User: The surface this nanobody covers is a patch of helices and loops on its target, a MarR family transcriptional regulator from Fusobacterium.

Target, possibly a single domain: MITINTLAYDICYTARKIYQFLTNEFKKFDITPEQFIILATLFEQEGISQMDLALKLDKDKNTVKAIIDNLEKKGFLFKGENKIDKRASLSL

Starting binder: QVQLVESGGGLVQAGGSLRLSCAASGFTISYYNIAWYRQAPGKEREWVAAIITVLDKTKYADSVKGRFTISRDNAKNTVYLQMNSLKPEDTAVYYCYVYVSGEYWGQGTQVTVSA

The two are predicted to dock like this:
Amino acid sequence: MITINTLAYDICYTARKIYQFLTNEFKKFDITPEQFIILATLFEQEGISQMDLALKLDKDKNTVKAIIDNLEKKGFLFKGENKIDKRASLSL
Amino acid sequence: QVQLVESGGGLVQAGGSLRLSCAASGFTISYYNIAWYRQAPGKEREWVAAIITVLDKTKYADSVKGRFTISRDNAKNTVYLQMNSLKPEDTAVYYCYVYVSGEYWGQGTQVTVSA
């Protein structure tokens, strides 16, 4: 019991510190860790739908769309070559 | 001020090669995504290649995969597009592009591929 509670605390604390570090490192690229994960997933899985991407990352579909739109605005994603179906037009 | 200047275009026979350069000023390319676009007469501007800097990855349009290579030299603040096995269909004005708090385009360099 004490060991389980200590482990859960240590995991959460460590995750928070890692996330803080990544947020600071990604600032110079004008991207958040959340946006980076979506970008990296799109790079690995060409043709993934926004719905499937939301399911894979356990995120709301509207949140995923907003992040993708912001990534396009910031020049991380490019129109023209996109194997995602009719629900999104993306290239990477 | 952000500025992009393309060079290296010209006339080349089909099957030939050219290397385009995009010299950047007003920002450091090390942290920004740089892309090449092209526009043929009577057509819309289309994406060709990009460096996604945060991933340290490159991406290419299907029409140029295996023939074109995008690269960069951070010390010279310059991005390159090596174009091999050129086809008449590659004839276009080539532009480099960056987003730095707004969209910036170079003035373009003409590439003409003769049969």

What does that patch offer?

Expert: Aromatic side chains, including the target's F29, F36, F43, F76 and F78, alongside charged ones such as K28, K73, K74 and E81. Numbering is sequential along each chain, with no antibody scheme. All structures and binding effects here are computed rather than measured. Each trial mutates the running best and is compared with it.

User: The binder's Y99, in CDR3, lies against target K73 and K74. Rate Y99W: helps, hurts, or neutral?

Expert: Neutral, by prediction, so Y99 stays. Tryptophan meets the same lysines, and either ring can probably cover their aliphatic stems.

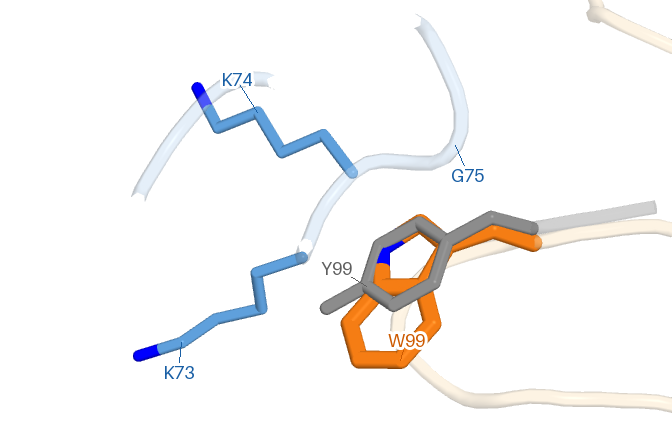
Y99W beside target K73, K74 and G75, with the old side chain gray, the new one orange and target residues blue. Each close-up shows one of several predicted models, with close polar atoms joined by dashes; the discussion ignores those that don't recur across predictions.

User: T53, in CDR2, has no consistent target contact. Does T53A push affinity up or down?

Expert: Up, in the prediction, and it becomes the running best. A53 touches target F29, although binder V54 loses target F76. A smaller side chain may let the loop settle against F29.

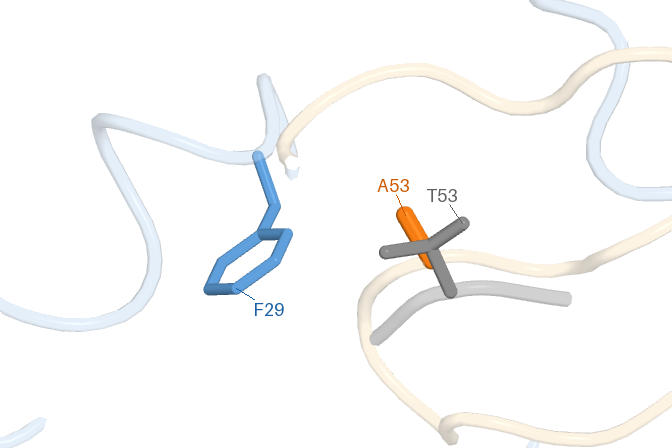
T53A with target F29.

User: CDR2's K59 touches target F43, forms a salt bridge with E46 and sits near the like-charged K83. Would K59V outcompete the running best?

Expert: Yes, plausibly: predicted binding improves, and V59 is kept. It meets target F43, F78 and E81, while binder V54 regains F76 and binder I52 loses F43. Nonpolar contact and relief from repulsion apparently outweigh the lost salt bridge.

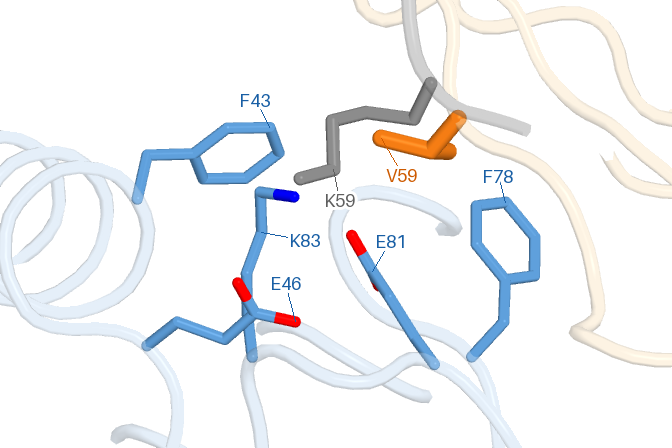
K59V among target F43, E46, F78, E81 and K83.

User: Y31, in CDR1, rests on target K28 and F29, and CDR2's L55 on target F36, L39 and F43. How do you rate Y31H+L55I?

Expert: It hurts predicted binding greatly and is dropped. H31 loses F29, and I55 loses L39. Both losses thin the hydrophobic contact, so either mutation could be responsible.

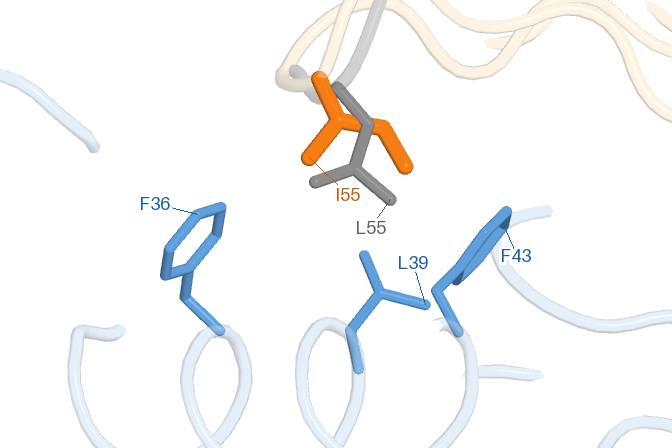
L55I near target F36, L39 and F43.

User: CDR2's I52 touches target F76 and F78, and Y31 still covers K28 and F29. Which way does Y31F+I52T move affinity?

Expert: Far down, by prediction, so neither is kept. The variant cannot be placed reliably on the target. Polar threonine may suit the phenylalanines poorly, but its effect cannot be separated from losing the tyrosine hydroxyl.

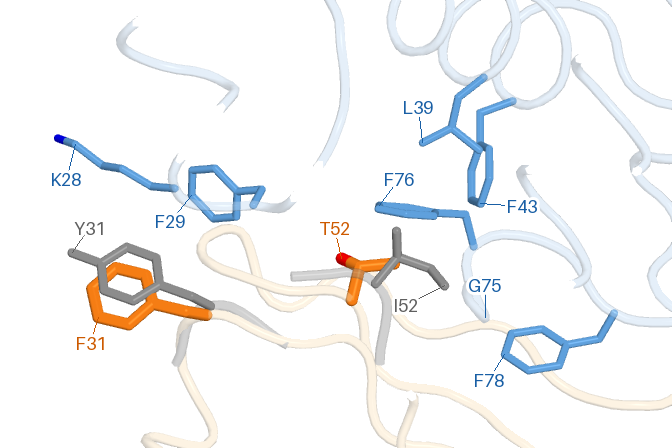
Y31F+I52T laid onto the earlier design's pose, with target K28, F29, F76 and F78.

User: V54, in CDR2, sits among target F26, F29, F36 and F76. Would V54I beat the running best?

Expert: Plausibly not; the predictions are evenly matched, and V54 stays. Isoleucine keeps F26, F29 and F36 but loses F76. This aromatic cluster seems to tolerate the extra carbon without rewarding it.

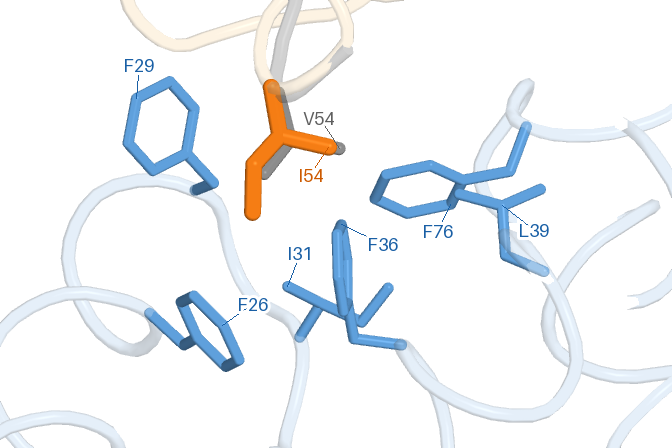
V54I amid target F26, F29, F36 and F76.

User: CDR1's I34 makes no regular target contact, while V59 meets target F43, F78 and E81. Does I34M+V59K help, hurt or do neither?

Expert: It is predicted to hurt and is discarded. M34 stays off the target and K59 retains only F43, though binder Y97 gains F78. Since lysine has already fared worse than valine here, it is the likelier cause, but methionine may contribute.

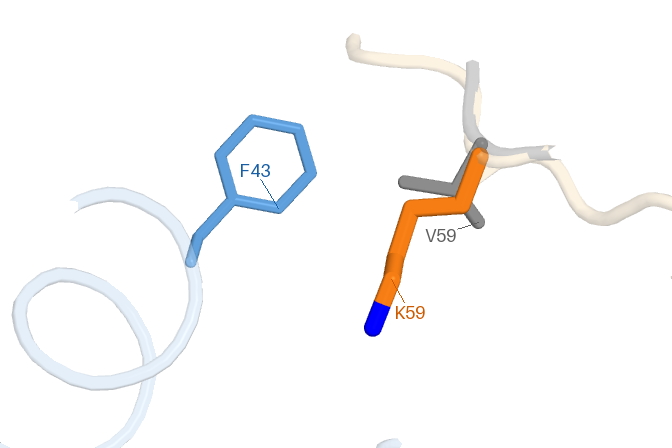
V59K by target F43, with the old binder laid onto the new pose.

User: I52 lies against target F76 and F78, and L55 against F36, L39 and F43. I'd welcome your opinion on whether I52Y+L55R pushes affinity up or down.

Expert: Down sharply in the prediction, so both are rejected. No dependable binding arrangement emerges. Tyrosine may crowd the site, and arginine brings charge to a hydrophobic surface; either could be enough.

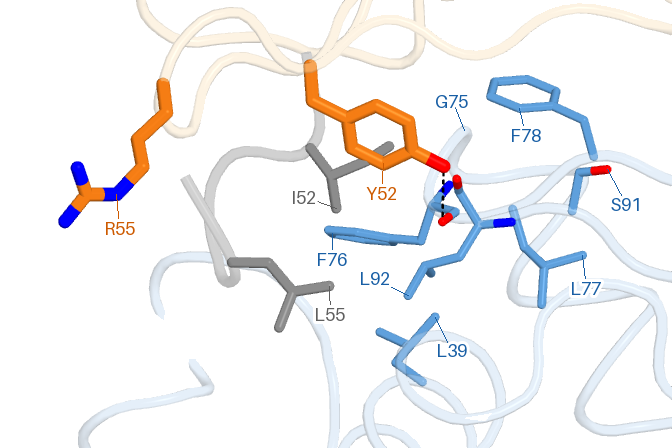
I52Y+L55R with target L39, F76, F78 and L92.

User: Y31 touches target K28 and F29. Would Y31D win against the running best?

Expert: No, it is predicted to lose, and Y31 stays. Aspartate keeps K28 but loses F29. Opposite charge near the lysine apparently cannot replace nonpolar contact with the ring.

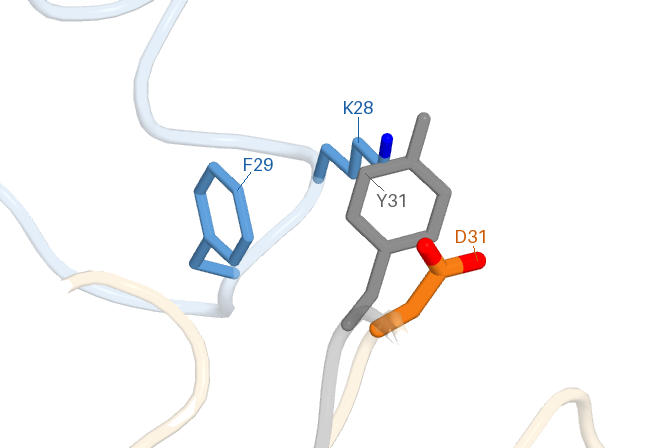
Y31D beside target K28 and F29.

User: Neither Y32 in CDR1 nor V100 in CDR3 touches the target consistently. What is your rating of Y32N+V100R?

Expert: It helps predicted binding, and both enter the running best. The new residues also lack consistent target contact, so the interface does not explain the gain, and neither can be credited alone.

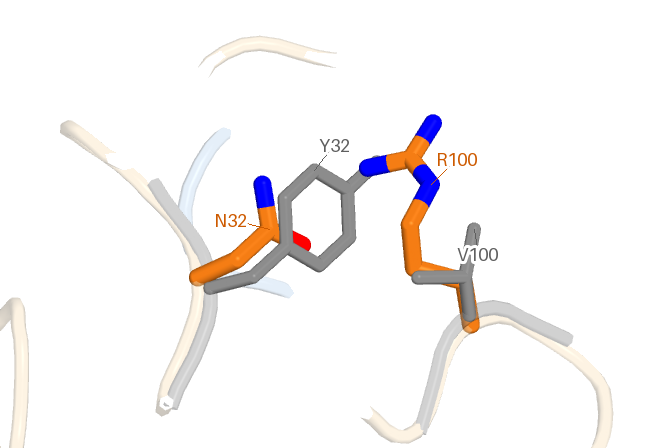
Y32N+V100R, with no target residue close enough to draw.

User: V59 rests against target F43, F78 and E81. Does V59I raise or lower affinity?

Expert: Neither, it seems from the prediction, so V59 remains. Isoleucine reaches the same residues, suggesting that valine already supplies the useful nonpolar surface.

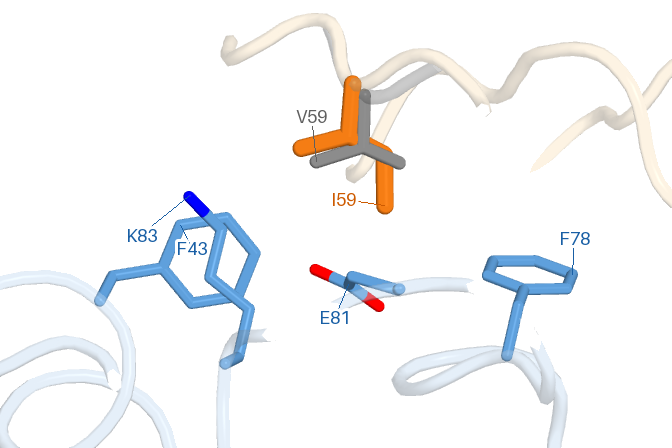
V59I with target F43, F78, E81 and K83.

User: A50, in CDR2, touches target F78. Would the A50E variant outcompete the running best?

Expert: No, it is predicted to lose by a wide margin and is dropped. E50 still touches F78, but binder A35 loses that ring and binder N33 loses its packing against target G75. A longer, charged side chain probably disrupts a snug hydrophobic fit.

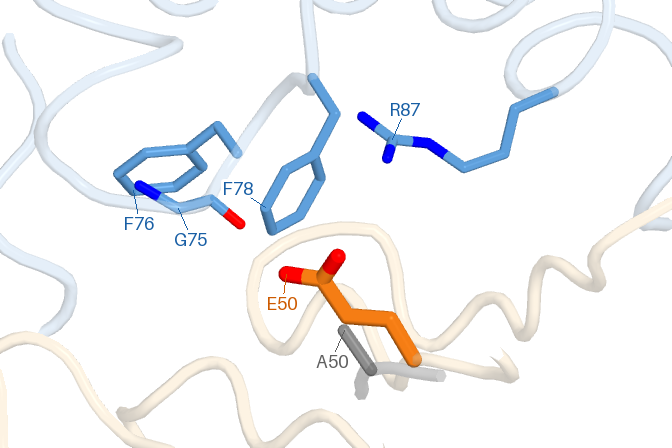
A50E near target G75, F76, F78 and R87.

User: A53 lies against target F29. Rate A53F: helps, hurts, or neutral?

Expert: Hurts, severely by prediction, so A53 stays. The bound geometry becomes uncertain. Given that alanine outperforms threonine, there is probably too little room for a ring.

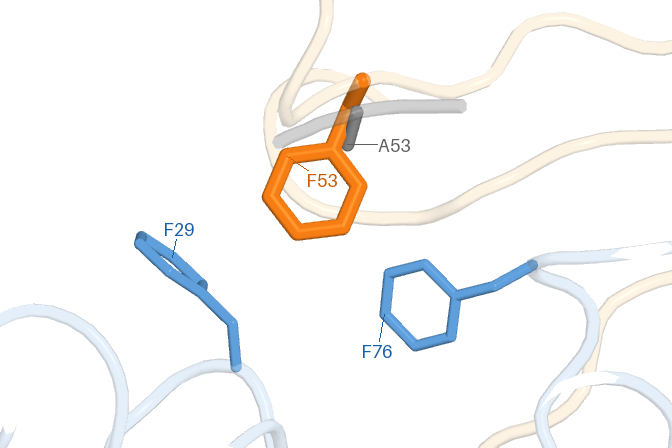
A53F with target F29 and F76.

User: Y31 covers target K28 and F29. Does Y31V send affinity up or down?

Expert: Predicted affinity holds about level, and Y31 remains. Valine keeps both contacts, so a ring appears unnecessary. Set beside aspartate, this suggests that nonpolar contact with F29 is what matters.

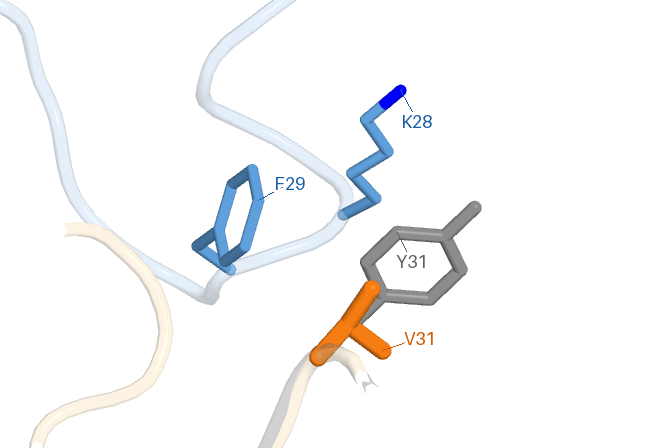
Y31V beside target K28 and F29.

User: V54 meets target F26, F29, F36 and F76, and V59 meets F43, F78 and E81. Could V54L+V59K beat the running best?

Expert: No, it falls far behind in the prediction and is rejected. L54 loses F76, and binder L55 loses F36. K59 gives up F43, touches target F78 and L92, and forms a salt bridge with E81, while binder Y97 gains a hydrogen bond to the target's K73 backbone. The polar gains seemingly cannot offset disturbed packing, though leucine's share is unknown.

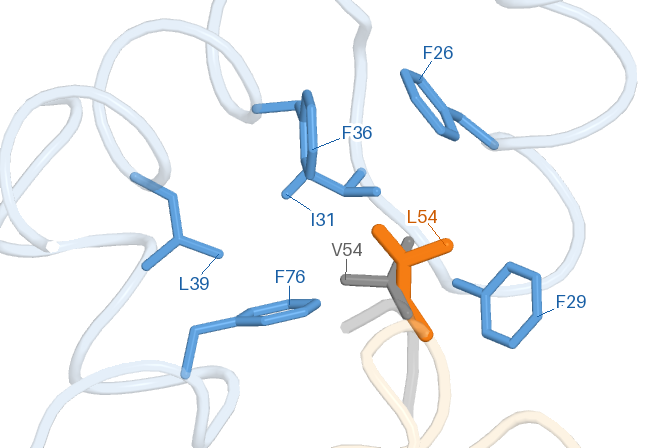
V54L among target F26, F29, F36 and F76.

User: CDR1's N33 hydrogen-bonds to the target's G75 backbone and touches G75 and F76. I52 also touches F76. How does N33S+I52L rate?

Expert: It hurts heavily in the prediction, and neither is kept. The binder has no trustworthy placement. Serine may be too short for the hydrogen bond, or leucine's different branching may fit poorly.

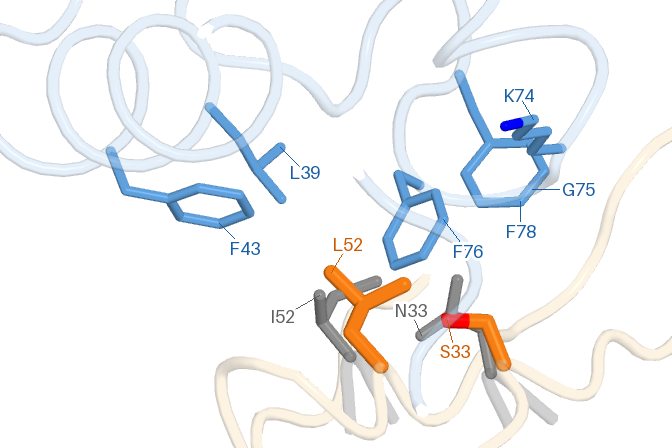
N33S+I52L with target G75, F76 and F78.

User: N33 holds that backbone bond to target G75, and Y99 lies along K73 and K74. What does N33I+Y99P do to affinity?

Expert: Predicted affinity falls steeply, so both are discarded. How this variant would sit is unresolved. Isoleucine's side chain cannot hydrogen-bond, while proline removes the ring and constrains CDR3; either might explain it.

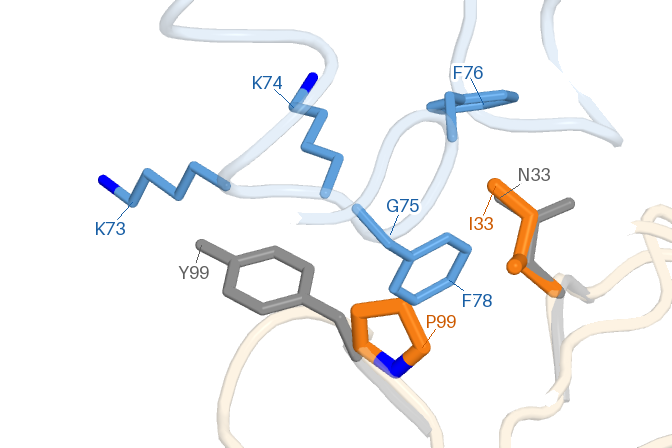
N33I+Y99P laid onto the earlier design's pose, with target K73, K74, G75 and F76.

User: A53 touches target F29. Would A53S outcompete the running best?

Expert: Plausibly not; they are predicted to be about even, and A53 stays. Serine keeps F29. With threonine and phenylalanine both trailing alanine, small size seems more important here than polarity.

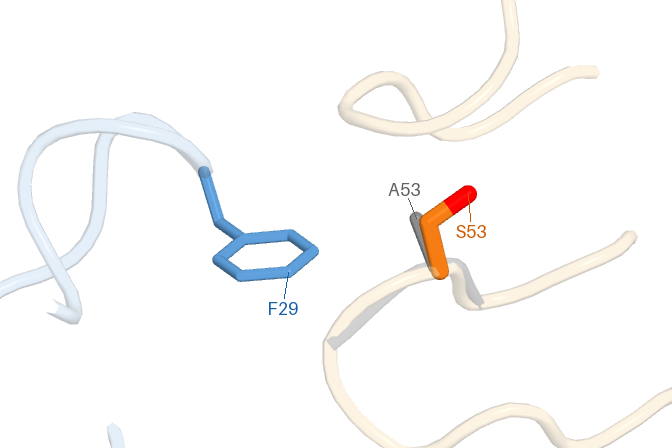
A53S with target F29.

User: S30, in CDR1, only grazes target F29. Is S30D helpful, harmful or neutral?

Expert: Neutral in the prediction, so S30 stays. Aspartate likewise just brushes F29, probably too peripheral for its charge to matter.

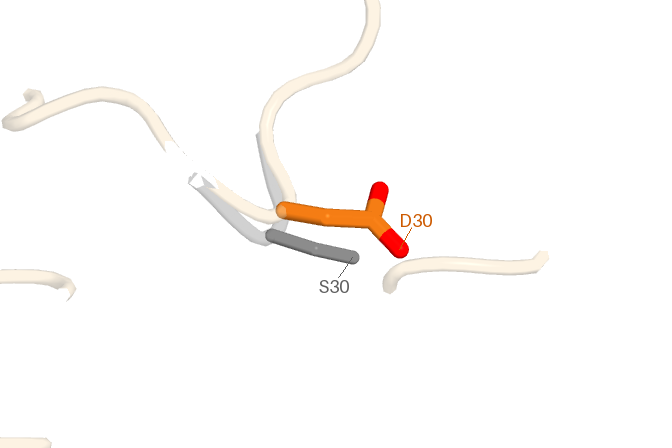
S30D, with no target residue near enough to draw.

User: Which design is best overall?

Expert: The one carrying Y32N+T53A+K59V+V100R. It is predicted to bind far better than the start, with moderate confidence in the modelled interface.

Final binder: QVQLVESGGGLVQAGGSLRLSCAASGFTISYNNIAWYRQAPGKEREWVAAIIAVLDKTVYADSVKGRFTISRDNAKNTVYLQMNSLKPEDTAVYYCYVYRSGEYWGQGTQVTVSA

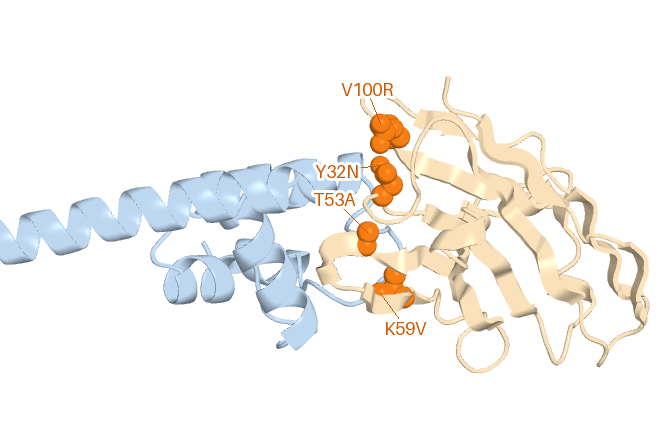
The final complex, target pale blue and binder pale orange, with side chains that differ from the start as orange spheres.

User: What does this target want from a binder?

Expert: The predictions favor compact hydrophobic side chains against its aromatic surface, largely from CDR2. Binder position 54 takes valine or isoleucine against target F26, F29 and F36, and position 59 takes either against F43 and F78. Position 53 favors alanine or serine beside F29. Binder A50, with A35 and W47, accommodates target F78.

Around that core, binder position 31 favors tyrosine or valine reaching target F29, and position 99 accepts tyrosine or tryptophan along K73 and K74. Binder I52 against F76, L55 against F36, L39 and F43, and N33 with its bond to the G75 backbone look worth preserving, although they are only tested in paired mutations. Binder N32 and R100 are favored together for reasons the contacts do not reveal.

The predictions argue against bulk at binder position 53, glutamate at 50, aspartate at 31 and lysine at 59, even where that lysine can form a salt bridge.